The target is a CARD domain-containing protein from Atlantic cod (Gadus morhua), and the sequence shown may be just one domain of it. The site is mostly helical, with flanking loops, and mixes basic and acidic side chains with exposed methionines and glycines.

Target sequence: MRRERMGVLPLRPLCLWNMAAGAKLRGELRRIRSEFVERVSGPVIKGLVDDLWQQKVFSTEEKDYVIEDQKSKADQARRLIDMVMGKGERASQAMIDSMKKRDEHLCSTLGLMSSLAGVGELLP

Starting binder, a nanobody of 123 residues: QVQLVESGGGLVQAGGSLRLSCAASGATIGNIDITWFRQAPGKEREFVAAVFVDVTGPTYLPSVKGRFTISRDNAKNTVYLQMSSLKPEDTAVYYCGGDDPSRPSEDDYFDYWGQGTQVTVSS

A model of the two together, with the target as the first chain:
Amino acid sequence: MRRERMGVLPLRPLCLWNMAAGAKLRGELRRIRSEFVERVSGPVIKGLVDDLWQQKVFSTEEKDYVIEDQKSKADQARRLIDMVMGKGERASQAMIDSMKKRDEHLCSTLGLMSSLAGVGELLP
Amino acid sequence: QVQLVESGGGLVQAGGSLRLSCAASGATIGNIDITWFRQAPGKEREFVAAVFVDVTGPTYLPSVKGRFTISRDNAKNTVYLQMSSLKPEDTAVYYCGGDDPSRPSEDDYFDYWGQGTQVTVSS
Repeated sequence: MRRERMGVLPLRPLCLWNMAAGAKLRGELRRIRSEFVERVSGPVIKGLVDDLWQQKVFSTEEKDYVIEDQKSKADQARRLIDMVMGKGERASQAMIDSMKKRDEHLCSTLGLMSSLAGVGELLP
Repeated sequence: QVQLVESGGGLVQAGGSLRLSCAASGATIGNIDITWFRQAPGKEREFVAAVFVDVTGPTYLPSVKGRFTISRDNAKNTVYLQMSSLKPEDTAVYYCGGDDPSRPSEDDYFDYWGQGTQVTVSS
């Protein structure tokens, strides 16, 4: 799919937003949720939250809520992934991209989709 | 044809309560994830609360946690957002979006959307 839009700009209402063809990333997060909660490390959770905050996916209030010190690592992970899934495709894309950068091994273990376009094309 | 219709909005004084409804037709609400969003004039759409088909407990925007409760009533094919202790900052158009986990999620972030219901909280 090309990156250029068809010249029709989306209106502010949600029903007119043009969603990209990769809209199944929220479905991937749903699939891996339980294992993510079990396996993710505290440092990775904090890194993911910082990345989502820097990209403005999370507000400061949401960032602080997820990493609340009195909550277990598992509860922090649940807050993170559930809030991302609830926020939608853009948020899901940002989380998966951040996971790939911060813990590629975890992504491999979870079976997350990989951007292996070069491999699939058999480039010389 | 699946439709989601929001209702229950209106004008209420600060500290008051409202219950929003997201009623489904053409599908069974028990098979659909439901997310409430809100959008105030000149602001970006904001996540409020979600209830998932096969995941434990709902999740909430931190500023509404303890004040808002999302619940599913399968008998009425409806998801509710019970709003209490309302503040002027809660003023927005509230939308429900639905996603069927059994459908391929190829083109849309949410499979179904309502047209919204206005909530206005006066100080």

Numbering runs sequentially along each chain and follows no antibody scheme. All structures and binding effects described here are computed, not measured.

At the outset, binder Asp33 in CDR1 forms salt bridges with target Arg26 and Arg30. CDR2 lies over target Arg33, Asp82 and Met85, while CDR3 reaches Lys24 and Arg26. The binder's framework meets target Glu61, Glu62, Tyr65, Met83, Gly86 and Lys87. Each candidate is made from, and compared with, the best design so far, called the parent sequence.

## Candidate 1: E106R

The binder with E106R is predicted to match the parent sequence. Glu106 in CDR3 has no stable partner, and arginine only grazes target Lys24. Binder Asp99 gains a salt bridge to Lys24 and binder Ser105 a backbone hydrogen bond to target Gly22, without evident benefit. Tolerance of a charge reversal suggests that position 106 contributes little. The edit is not kept.

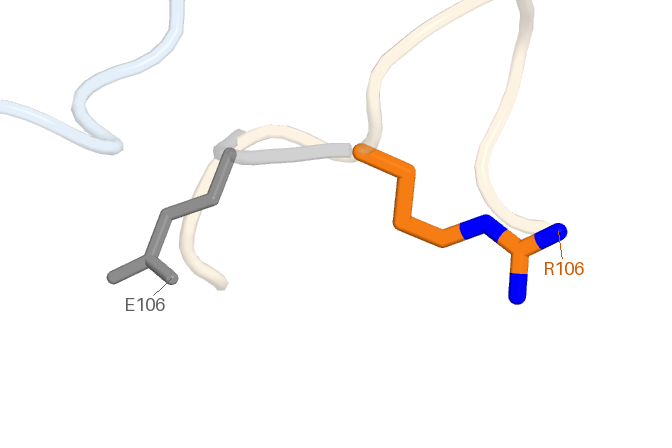
E106R, with the old binder laid onto the new pose, the old side chain gray and the new one orange; target residues, blue in the close-ups, are too distant to appear here. Here and below, any dashes link polar atoms that lie close in one sampled model; the discussion ignores those that don't recur across predictions.

## Candidate 2: T59Y+S105G

The T59Y+S105G variant is thought to be far less able to bind the target. In the parent sequence, Thr59 in CDR2 rests against target Asp82, and Ser105 in CDR3 against target Lys24. The variant cannot be placed reliably, so its contacts are unknown. Tyrosine may crowd the interface and glycine may loosen the loop, but the two effects cannot be separated. Both edits are dropped.

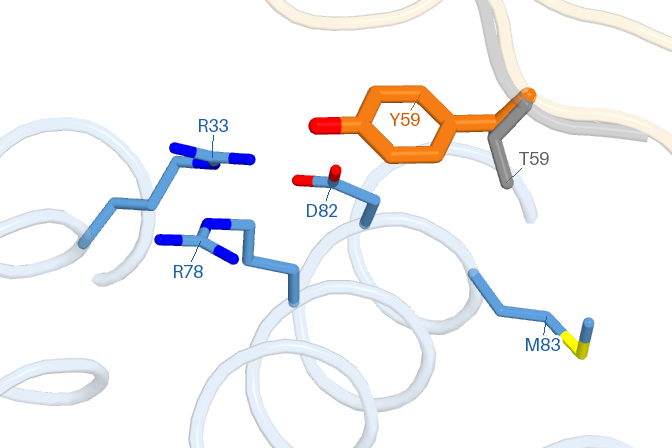
T59Y, laid onto the earlier pose, near target Arg33, Arg78, Asp82 and Met83.

## Candidate 3: D33Y+E106Q

With D33Y+E106Q in place, the model suggests weaker binding. No dependable pose emerges. Binder Asp33 pairs with target Arg26 and Arg30, and neutral tyrosine cannot supply those salt bridges. Since Glu106 has no regular contact to lose, D33Y is the likelier cause, although it is not tested alone. Neither edit is retained.

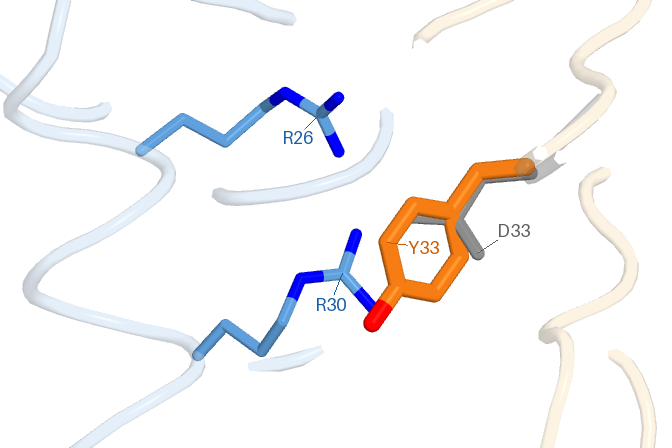
D33Y, laid onto the earlier pose, beside target Arg26 and Arg30.

## Candidate 4: T59R

With T59R, predicted binding weakens. Arginine might seem a natural partner for target Asp82, which binder Thr59 touches, yet the variant finds no convincing pose. Both large replacements tried here occur in weaker designs, suggesting limited room, and the nearby target Arg33 could also repel a positive charge. Thr59 stays.

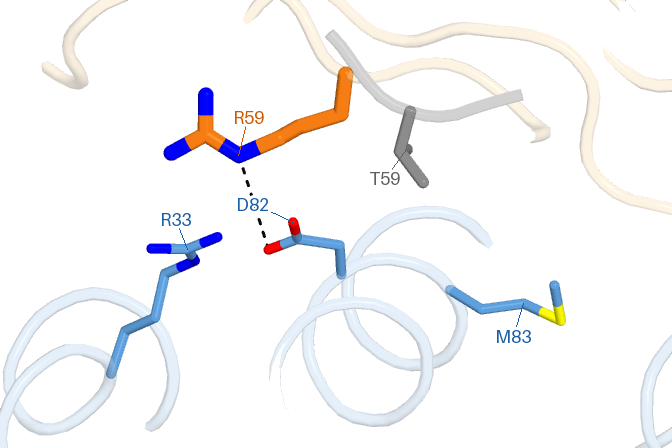
T59R near target Arg33, Asp82 and Met83.

## Candidate 5: V55I

For the V55I variant, the computed strength of binding grows. Val55 in CDR2 touches only target Arg33, whereas isoleucine, one carbon larger, also reaches Arg30 and Met85. The binder shifts: its Val53 backbone gains a hydrogen bond to target Arg30 and its Asp99 a salt bridge to target Lys24, while its Asp54 loses the salt bridge to Arg30. Fuller nonpolar packing against the methionine and the arginine stems probably helps outweigh that loss. This becomes the parent sequence.

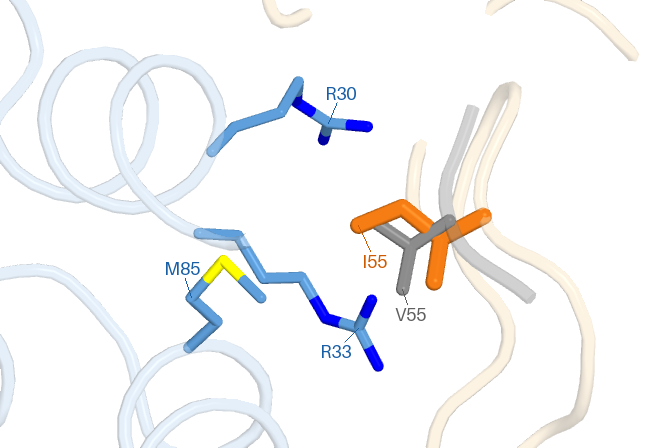
V55I, with the old binder laid onto the new pose, beside target Arg30, Arg33 and Met85.

## Candidate 6: F52L+Y109M

The binder with F52L+Y109M is predicted to outbind the parent sequence. Phe52 in CDR2 covers target Asp82, Met85 and Gly86, while leucine keeps only Met85. In CDR3, Tyr109 leans on target Glu89, but methionine finds no lasting partner.

Although both positions lose contacts, the binder resettles. Its Thr59 moves from target Asp82 to Met83, and its Pro104 and Asp108 meet target Gly22 and Arg90, respectively. Shedding aromatic bulk may allow a better overall fit, though this candidate cannot apportion the credit. Both edits are carried forward.

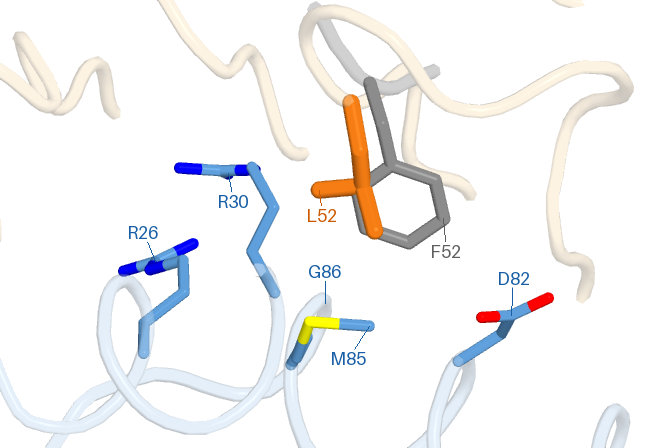
F52L among target Arg26, Arg30, Asp82, Met85 and Gly86.

## Candidate 7: E106I+D108E

The E106I+D108E variant is expected to bind about as well as the parent sequence. Binder position 106 remains disengaged. At 108, aspartate's packing on target Arg90 gives way to glutamate's backbone hydrogen bonds with Glu89 and Arg90, and binder Met109 adds a backbone bond to Glu89. These may simply replace one modest interaction with others of similar total worth. The edits are set aside.

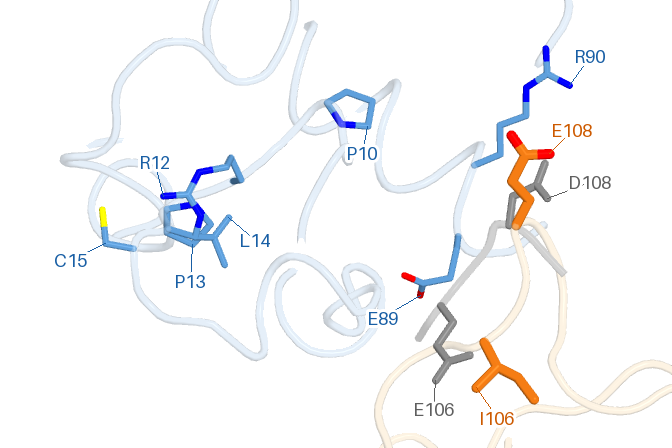
E106I+D108E, with target Pro10, Arg12 to Cys15, Glu89 and Arg90.

## Candidate 8: L52F+P104L

With L52F+P104L in place, the binder is modelled as binding less well. Phenylalanine regains target Asp82 and Gly86 alongside Met85, and leucine at 104 touches target Ala21 instead of Gly22. Elsewhere, binder Thr59 leaves target Met83, and framework Ser63 and Lys65 lose hydrogen bonds to target Glu61 and Tyr65. Either edit could be disturbing these contacts, and neither is kept.

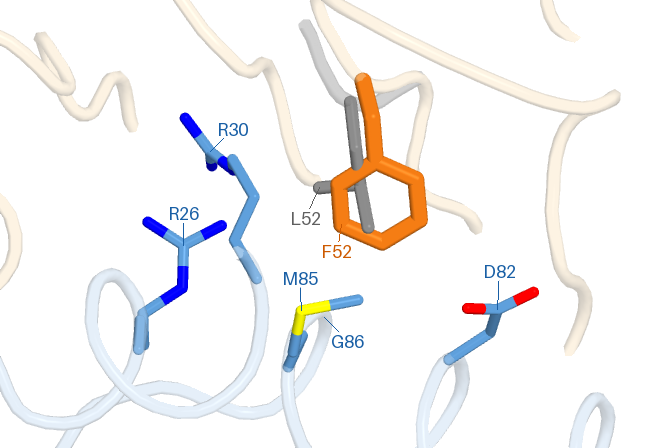
L52F beside target Arg26, Arg30, Asp82, Met85 and Gly86.

## Candidate 9: D107S

With D107S, predicted binding holds steady. Aspartate and serine alike only brush target Glu89, so the charge at this CDR3 position appears unimportant. The hydrogen bond from binder Lys65 to target Tyr65 disappears at no clear cost. The parent sequence is unchanged.

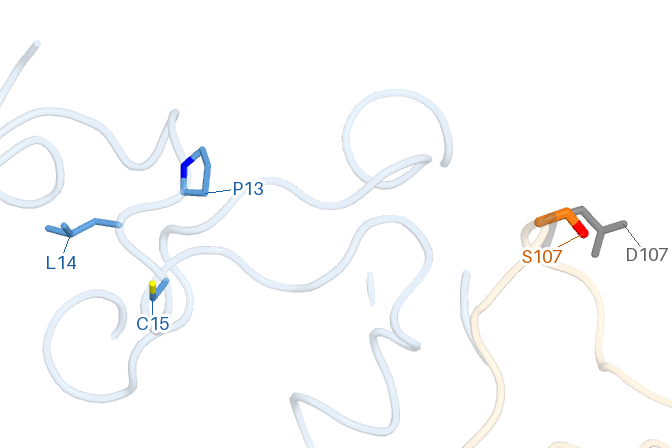
D107S near target Pro13, Leu14 and Cys15.

## Candidate 10: L52F

For L52F alone, the computed strength of binding shrinks. The ring again adds target Asp82 and Gly86 to the Met85 contact. However, binder Thr59 slips from target Met83 back to Asp82, and binder Phe110 loses target Arg26. This isolates a preference for leucine, probably because the larger, rigid ring hinders the seating of other residues. A side chain can touch more of the target and still serve the interface less well. Leu52 stays.

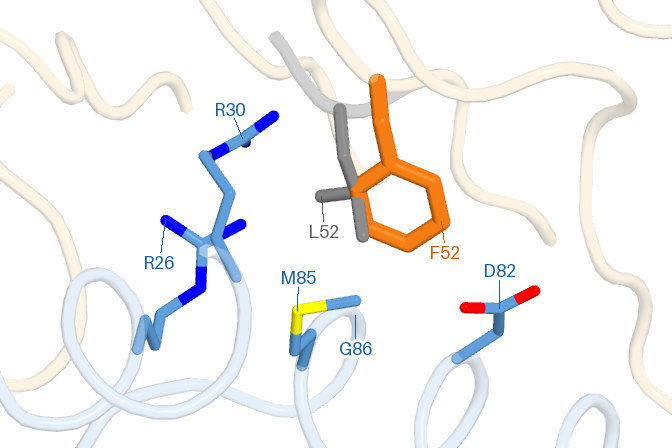
L52F as a single edit, with target Arg26, Arg30, Asp82, Met85 and Gly86.

## Candidate 11: S105T

The binder with S105T is predicted to underperform the parent sequence. Threonine preserves the backbone hydrogen bond to target Gly22 but loses serine's packing against Lys24. Its branched side chain may fit poorly against this target loop. Binder Lys65 also loses its bond to target Tyr65, though D107S tolerates the same loss. The edit is discarded.

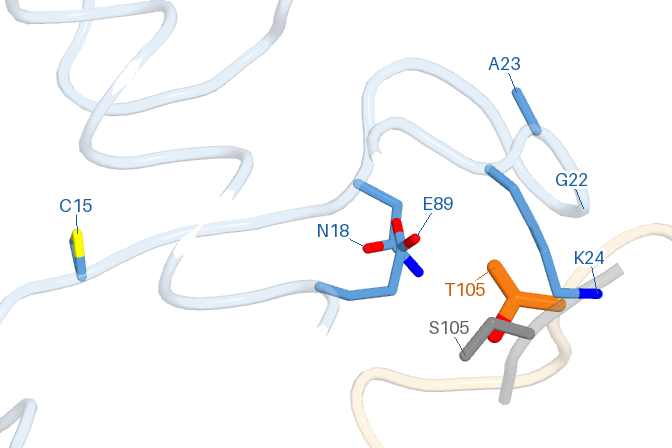
S105T near target Asn18, Gly22, Ala23, Lys24 and Glu89.

## Candidate 12: D99P+F110L

The D99P+F110L variant is thought to be less able to bind the target. Binder Asp99 lies against target Lys24 and Arg26 and forms a salt bridge with the latter, whereas proline scarcely reaches Arg26. Binder Phe110 covers target Arg26, Lys87 and Gly88, but leucine holds none of them.

The pose shifts, and CDR3 loses its contacts with target Gyl22 and the Asp108 contact with target Arg90. New packing by binder Leu52 on target Asp82 and binder Met109 on Arg90 does not compensate. Both the lost charge and the lost ring are plausible causes, and both edits are dropped.

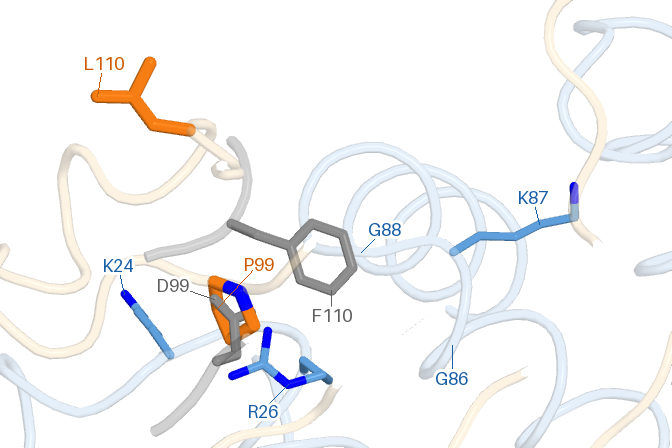
D99P+F110L beside target Lys24, Arg26, Gly86, Lys87 and Gly88.

## Candidate 13: T35Y

With T35Y in place, the model suggests far weaker binding. Thr35 in CDR1 hydrogen-bonds to the backbone of target Gly86, and the variant has no trustworthy pose. Glycine permits a close approach, so tyrosine probably takes up too much room while carrying its hydroxyl too far out to make the same bond. Thr35 stays.

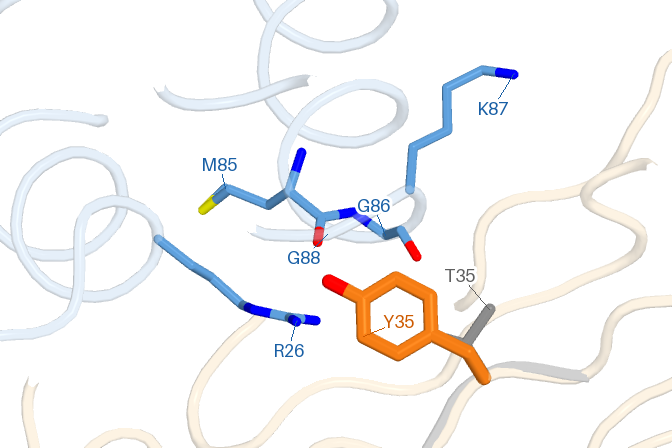
T35Y, laid onto the earlier pose, near target Arg26 and Met85 to Gly88.

## Candidate 14: M109D

With M109D, predicted binding improves. Binder Met109 has no steady partner, but aspartate fits against target Gly88 and Arg90, hydrogen-bonds to the backbone of Glu89 and Arg90, and forms a salt bridge with Arg90. A short carboxylate is well suited to accepting bonds from backbone amides next to a positive side chain. This likely more than repays binder Asp108's lost contact with Arg90. The variant becomes the parent sequence.

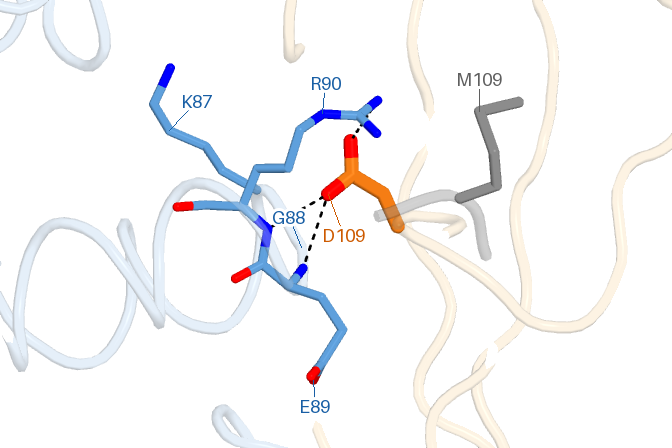
M109D beside target Lys87, Gly88, Glu89 and Arg90.

## Candidate 15: I55K+R103Y

For the I55K+R103Y variant, the computed strength of binding falls. Lysine gives up isoleucine's packing on target Arg33 and Met85, and binder Val53 loses its backbone bond to target Arg30. Position 103 goes from skimming target Lys24 to bonding with it through the binder backbone. Binder Asp54 regains its salt bridge to Arg30, and binder Ser105 bonds to target Glu89. A positive charge near target arginines is the more obvious suspect, but the edits are not separated here. Neither is retained.

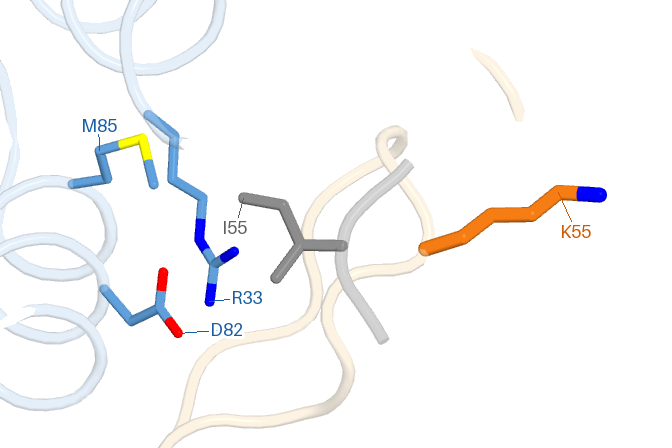
I55K near target Arg33, Asp82 and Met85.

## Candidate 16: P104Y

The binder with P104Y is predicted to match the parent sequence. Binder Pro104 now only grazes target Gly22 and Lys24, while tyrosine rests on Gly22. This part of CDR3 seems to have room for a ring but little to gain from one. The edit is not kept.

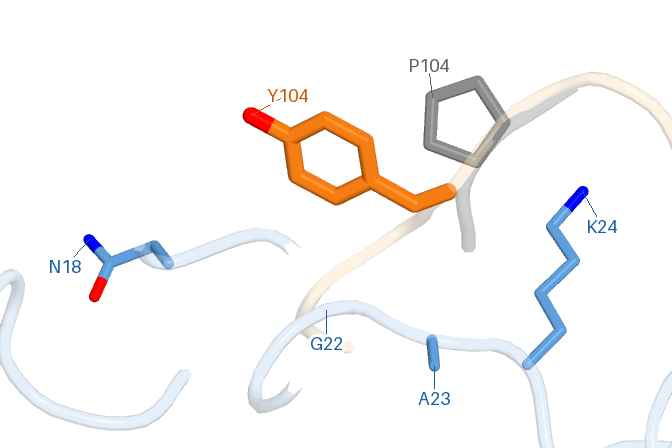
P104Y near target Asn18, Gly22, Ala23 and Lys24.

## Candidate 17: I55A

The I55A variant is expected to bind less well than the parent sequence. Alanine loses target Arg33 and Met85, and the binder Val53 bond to target Arg30 goes again. New contacts from binder Leu61 to target Glu61 and binder Ser105 to target Glu89 do not offset this. Together with valine and lysine, alanine suggests that position 55 needs a nonpolar side chain long enough to reach Met85. Ile55 stays.

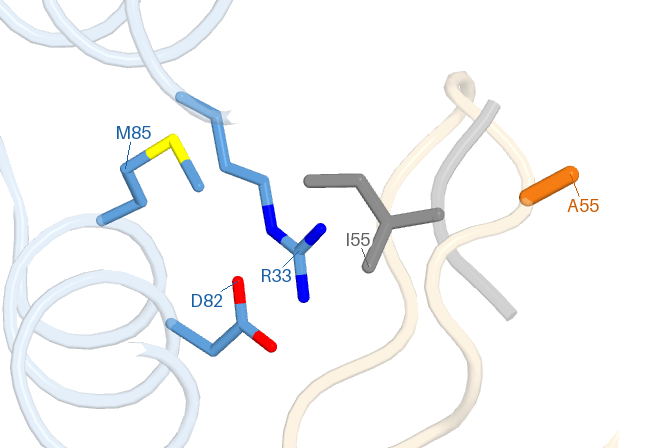
I55A near target Arg33, Asp82 and Met85.

## The resulting design

The best design is candidate 14, which differs from the start by F52L+V55I+Y109D. It is predicted to bind far better than the starting nanobody, and its interface is modelled with confidence.

Final sequence: QVQLVESGGGLVQAGGSLRLSCAASGATIGNIDITWFRQAPGKEREFVAAVLVDITGPTYLPSVKGRFTISRDNAKNTVYLQMSSLKPEDTAVYYCGGDDPSRPSEDDDFDYWGQGTQVTVSS

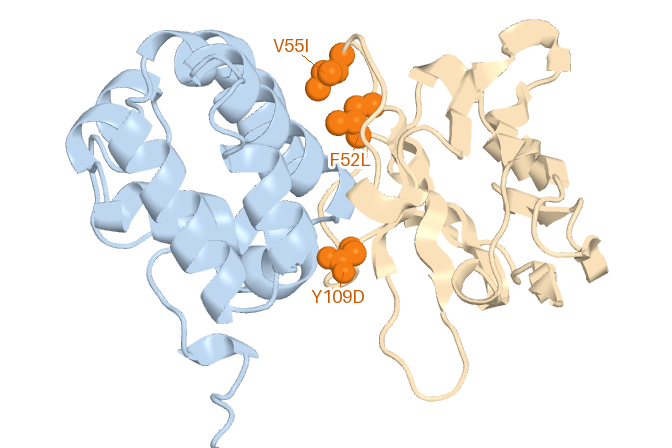
The final complex, with the target pale blue, the binder pale orange and the side chains that differ from the start as orange spheres.

## What this target wants

The predictions favor acidic side chains facing the target's basic ones. Binder Asp33 pairs with target Arg26 and Arg30, Asp99 with Lys24 and Arg26, Asp111 with Lys24, and Asp109 with Arg90 and the adjoining backbone. Of these, only Asp109 is supported by a single edit.

Around target Met85, they favor aliphatic side chains of moderate size, with leucine at binder position 52 and isoleucine at 55. Small hydroxyl-bearing residues suit the close approaches: binder Thr35 at target Gly86, Thr59 at Met83, and Ser105 at Gly22 and Lys24. Binder Phe37, Phe47 and Phe110 provide aromatic packing along target Gly86 to Gly88, while framework residues 61 to 65 meet target Glu61, Glu62 and Tyr65. Apart from Phe110, changed only as part of a pair, these last residues are untested.

The predictions argue against bulk at binder positions 35, 52 and 59, threonine at 105 and a shorter side chain at 55. Less directly, they discourage lysine at 55 and removing Asp33, Asp99 or Phe110. Positions 104 and 106 to 108 accept some substitutions but show no predicted gain from those tried.